Engineer: The target is the bacterial mannitol-specific phosphotransferase enzyme IIA component: MNRQILSGDNILLELKSESKDAAIERAGKLLVSRGYVKENYINGMKAREEEVTTYMGNGVAIPHGMNEYKKDIMDSGIVIAQYPEGVDFGEGNIAYIVIGIAGRGEEHMQILSQIALTVQYEENVERLRNAKNKEEIIKIIEEGDD

The starting binder is an antibody Fv, numbered sequentially along each chain: VH: QVQLQESGPGLVKPSETLSLTCTVSGFTEKGYENHWVRQAPGKGLEWLGVIYSSGRTNYNTPFTSRLTISVDTSKNQFSLKLSSVTAADTAVYYCARREGIGEVHWGQGTLVTVSS VL: EIVLTQSPDFQSVTPKEKVTITCRASQSVFVLLHWYQQKPDQSPKLLIKHVKTLQSGIPSRFSGSGSGTDFTLTINSLEAEDAATYYCQQSFSKPQTFGQGTKLEIK

How does it sit?

Analyst: The structures and binding effects here are all predictions, and experiments might show otherwise. Light-chain F30, V31 and L32 cover a largely hydrophobic helical surface from target M109 to Q120. Light-chain H50 hydrogen-bonds to target Q120, and light-chain F92 rests on target M56 and I62. Heavy-chain Y52, S54 and R56 gather around target E122, while heavy-chain R98 meets target Y121 and E123.

Engineer: True or false: heavy-chain Y52I strengthens binding.

Analyst: False; predicted binding gets much weaker. This CDR-H2 tyrosine lies against target E122, and isoleucine may be a poor substitute for its broad ring. The mutant cannot be placed reliably, so its contacts are unknown.

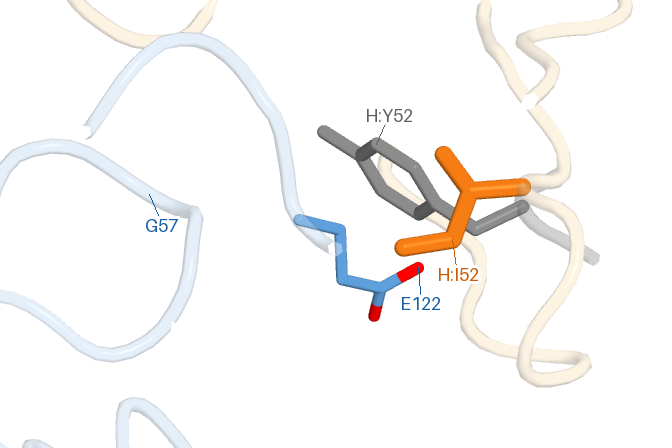
Heavy-chain Y52I overlaid on the parent's pose near target G57 and E122, with the old side chain gray, the new one orange and target residues blue. Only one of the repeated predictions is pictured each time, with dashes for its possible hydrogen bonds; a bond that most other predictions lack is treated as absent in the text.

Engineer: Would you expect heavy-chain R98Y to destabilise the complex?

Analyst: Yes, the complex is predicted to be less stable. The CDR-H3 arginine leans on target Y121 and forms a salt bridge with target E123. Losing that charge pairing is a plausible cause, though the mutant's pose is uncertain.

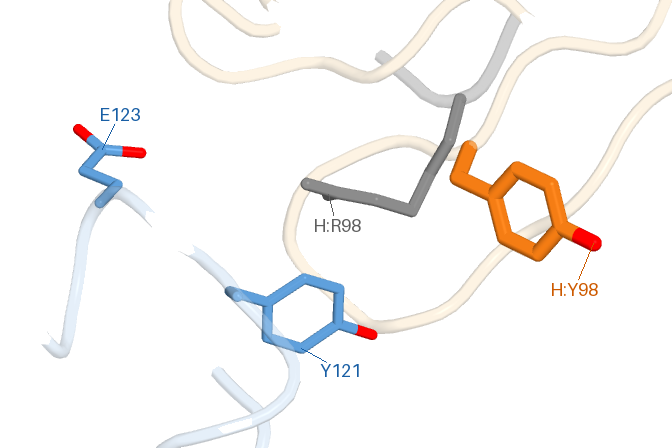
Heavy-chain R98Y beside target Y121 and E123.

Engineer: Can you tell me whether heavy-chain G31I damages the interface?

Analyst: Yes, binding is expected to suffer. This CDR-H1 glycine only grazes target E123. With no dependable pose for the mutant, the contacts don't explain the decline.

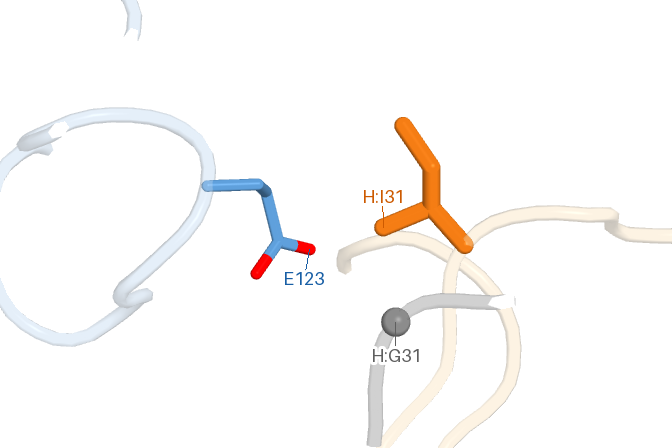
Heavy-chain G31I near target E123.

Engineer: If you tried light-chain H50A, what would you anticipate?

Analyst: A decline in predicted binding. The CDR-L2 histidine touches target L117 and hydrogen-bonds to target Q120. Alanine's methyl group cannot make that bond and probably leaves a gap, although the mutant's placement is unclear.

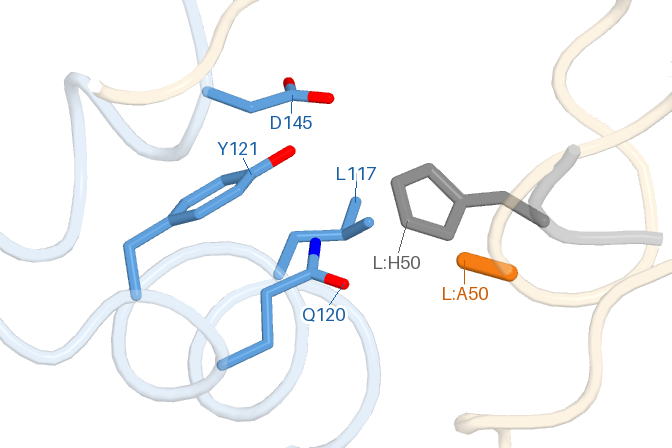
Light-chain H50A with target L117, Q120, Y121 and D145.

Engineer: How should light-chain F30I rank against the parent?

Analyst: Above it in predicted binding, so this mutant becomes the parent. The CDR-L1 phenylalanine contacts target M109, L112 and A116; isoleucine keeps the latter two and trades M109 for target S113. A compact, branched hydrophobe may fit this helix more snugly. The gain comes despite light-chain Q27 losing its hydrogen bond to target R48.

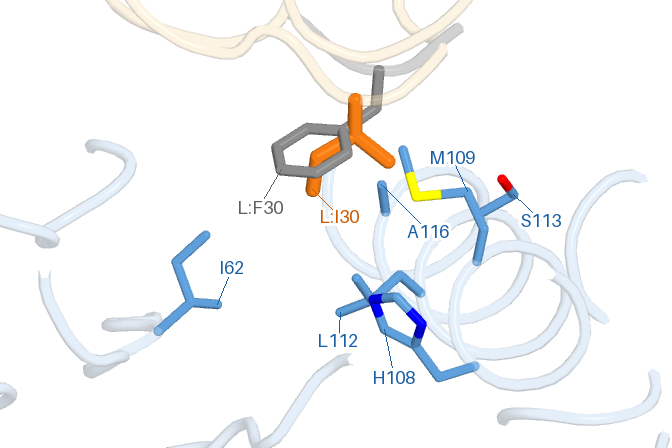
Light-chain F30I among target M109, L112, S113 and A116.

Engineer: Quick question: does heavy-chain S53T make it bind better?

Analyst: No, modelled binding stays about the same. The CDR-H2 serine brushes target E123, and threonine brushes target E122 instead. Neither small hydroxyl side chain seems to contribute much, and the parent keeps serine.

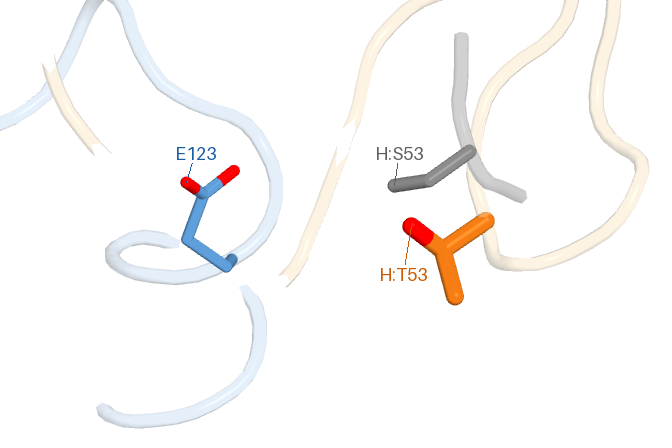
Heavy-chain S53T near target E123.

Engineer: True or false: heavy-chain Y52K strengthens binding.

Analyst: False; computed binding is far weaker. Lysine might look like a natural partner for target E122, where the tyrosine rests. But the binder adopts a different pose, with lysine lying against target Y121 and hydrogen-bonding to it. A positive charge apparently cannot replace the ring.

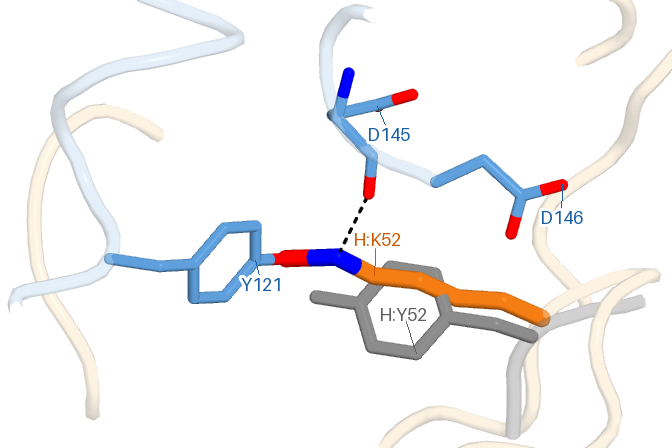
Heavy-chain Y52K near target Y121, D145 and D146, with the parent overlaid on the mutant's pose.

Engineer: Would you expect heavy-chain Y52V to destabilise the complex?

Analyst: Yes, the prediction is a large loss of stability. Valine is probably too small to reproduce tyrosine's packing against target E122, though no trustworthy pose emerges to confirm that.

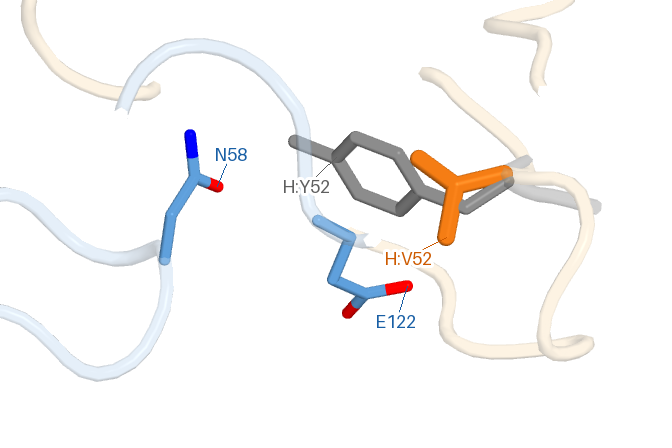
Heavy-chain Y52V overlaid on the parent's pose near target N58 and E122.

Engineer: Can you tell me whether heavy-chain G100K damages the interface?

Analyst: No, it is predicted to benefit binding, and it joins light-chain F30I in the parent. The CDR-H3 glycine hardly reaches target Y121. Lysine extends along target Y121 and E123 and hydrogen-bonds to target N124. That added contact seems to outweigh any repulsion from the positive charge of nearby target R127.

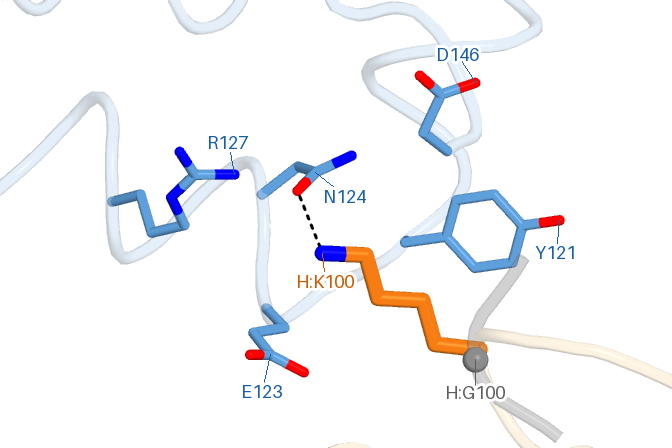
Heavy-chain G100K among target Y121, E123, N124 and R127.

Engineer: What would you anticipate from heavy-chain G31I on this parent?

Analyst: Essentially no change in predicted binding, so glycine stays. Isoleucine turns a glancing contact with target E123 into packing, and heavy-chain R56 gains packing against target E122, without evident benefit. The same mutation sets the starting design back, which suggests its effect depends on the surrounding sequence.

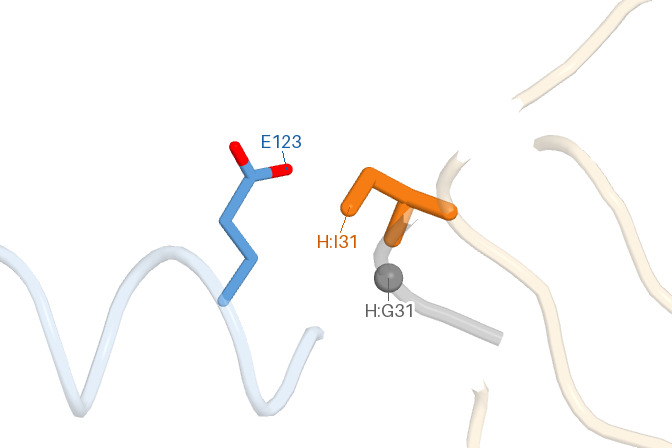
Heavy-chain G31I beside target E123.

Engineer: Where should light-chain H50Q rank against the parent?

Analyst: Below it in modelled binding. Glutamine still touches target L117 but gives up histidine's packing and hydrogen bond with target Q120, bonding to target D145 instead. Heavy-chain K100 also loses its hydrogen bond to target N124. Together with the alanine mutant, this suggests that histidine's hold on target Q120 matters.

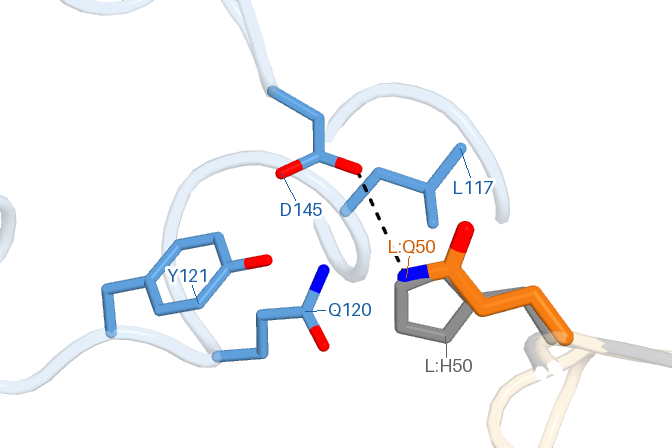
Light-chain H50Q with target L117, Q120, Y121 and D145.

Engineer: Quick question: does light-chain S93D improve binding?

Analyst: No, it is predicted to bind worse. The CDR-L3 serine has no persistent target contact, and aspartate only skims target G57. Bringing an unpartnered charge to the interface may be costly, but the contacts give no clear explanation.

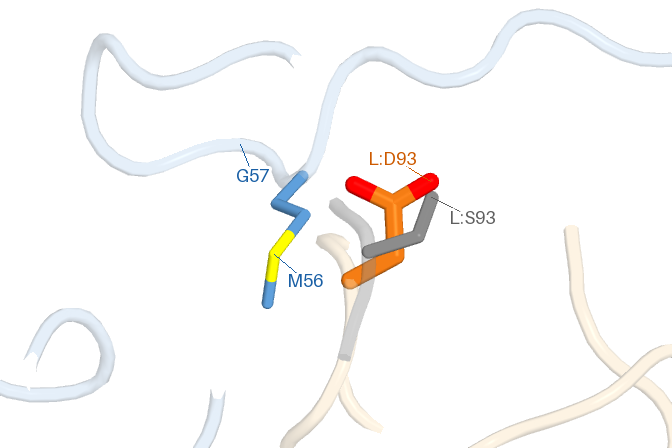
Light-chain S93D near target M56 and G57.

Engineer: True or false: heavy-chain K100R strengthens binding.

Analyst: False; computed binding is essentially unchanged, and lysine stays. Both side chains lie along target Y121 and E123. Arginine lacks lysine's hydrogen bond to target N124 and its close approach to target R127, but adds a salt bridge with target E123 and a backbone hydrogen bond to target Y121. Either long, positive residue seems to suit.

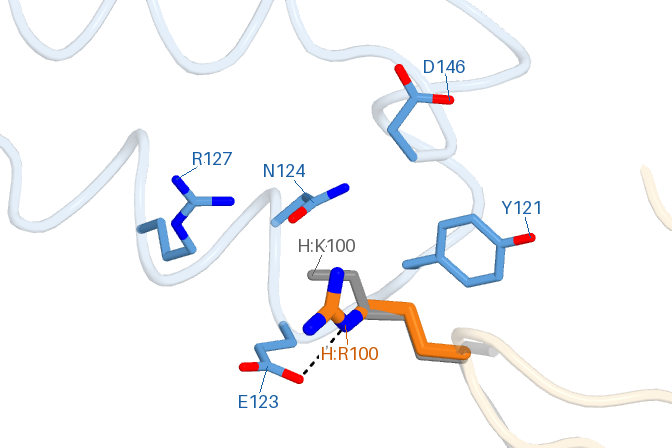
Heavy-chain K100R among target Y121, E123, N124 and R127.

Engineer: Would you expect heavy-chain Y52L to destabilise the complex?

Analyst: Yes, predicted stability falls sharply, and the mutant has no well-defined pose. Leucine fares badly just as isoleucine, valine and lysine do, suggesting that the spot against target E122 needs tyrosine's flat ring, its hydroxyl, or both.

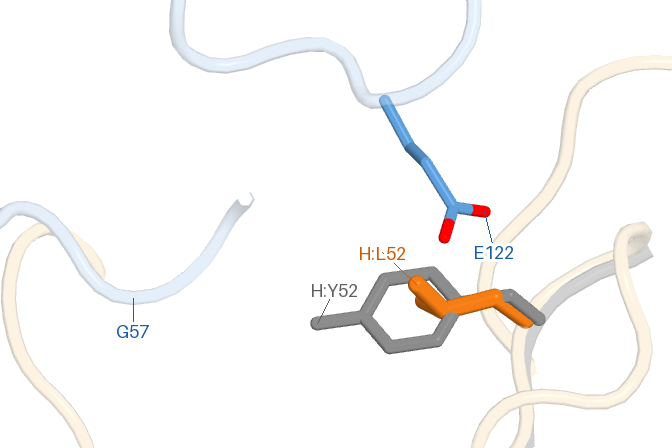
Heavy-chain Y52L overlaid on the parent's pose near target G57 and E122.

Engineer: Can you tell me whether heavy-chain I101R damages the interface?

Analyst: No, binding is expected to benefit, and the mutation is kept. The CDR-H3 isoleucine scarcely meets target D146, whereas arginine settles against it. Positive charge plausibly suits this acidic end of the target, though no salt bridge appears there. Neighbours may contribute too: heavy-chain K100 trades its hydrogen bond to target N124 for a salt bridge with target E123, and heavy-chain G102 gains a backbone hydrogen bond to target Y121.

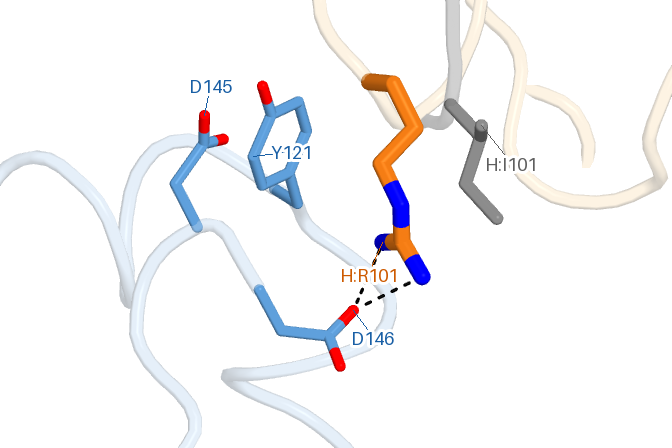
Heavy-chain I101R beside target Y121, D145 and D146.

Engineer: Which design comes out best overall?

Analyst: The one carrying light-chain F30I with heavy-chain G100K and I101R. Its predicted binding is far better than the starting design's, with moderate confidence in the modelled interface. Its sequence is: VH: QVQLQESGPGLVKPSETLSLTCTVSGFTEKGYENHWVRQAPGKGLEWLGVIYSSGRTNYNTPFTSRLTISVDTSKNQFSLKLSSVTAADTAVYYCARREKRGEVHWGQGTLVTVSS VL: EIVLTQSPDFQSVTPKEKVTITCRASQSVIVLLHWYQQKPDQSPKLLIKHVKTLQSGIPSRFSGSGSGTDFTLTINSLEAEDAATYYCQQSFSKPQTFGQGTKLEIK

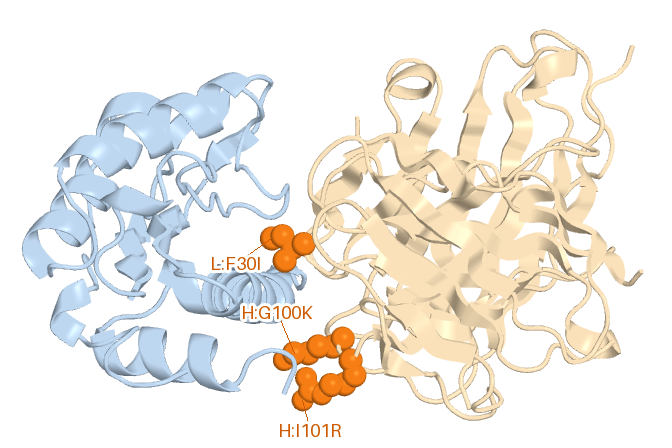
The whole final complex, with the target pale blue, the binder pale orange and side chains that differ from the start as orange spheres.

Engineer: So what does this target want from a binder?

Analyst: On the light chain, the predictions favor hydrophobic cover for the helix around target L112 and A116, with isoleucine preferred over phenylalanine at position 30, and histidine at 50 to engage target Q120. On the heavy chain, they favor tyrosine at 52 against target E122 and long, positive CDR-H3 side chains facing target Y121, E123 and D146: arginine at 98, lysine or arginine at 100, and arginine at 101.

They argue most strongly against aliphatic residues or lysine at heavy-chain 52, and also against tyrosine at heavy-chain 98, alanine or glutamine at light-chain 50, and aspartate at light-chain 93. The added bulk of heavy-chain G31I or S53T brings no predicted gain.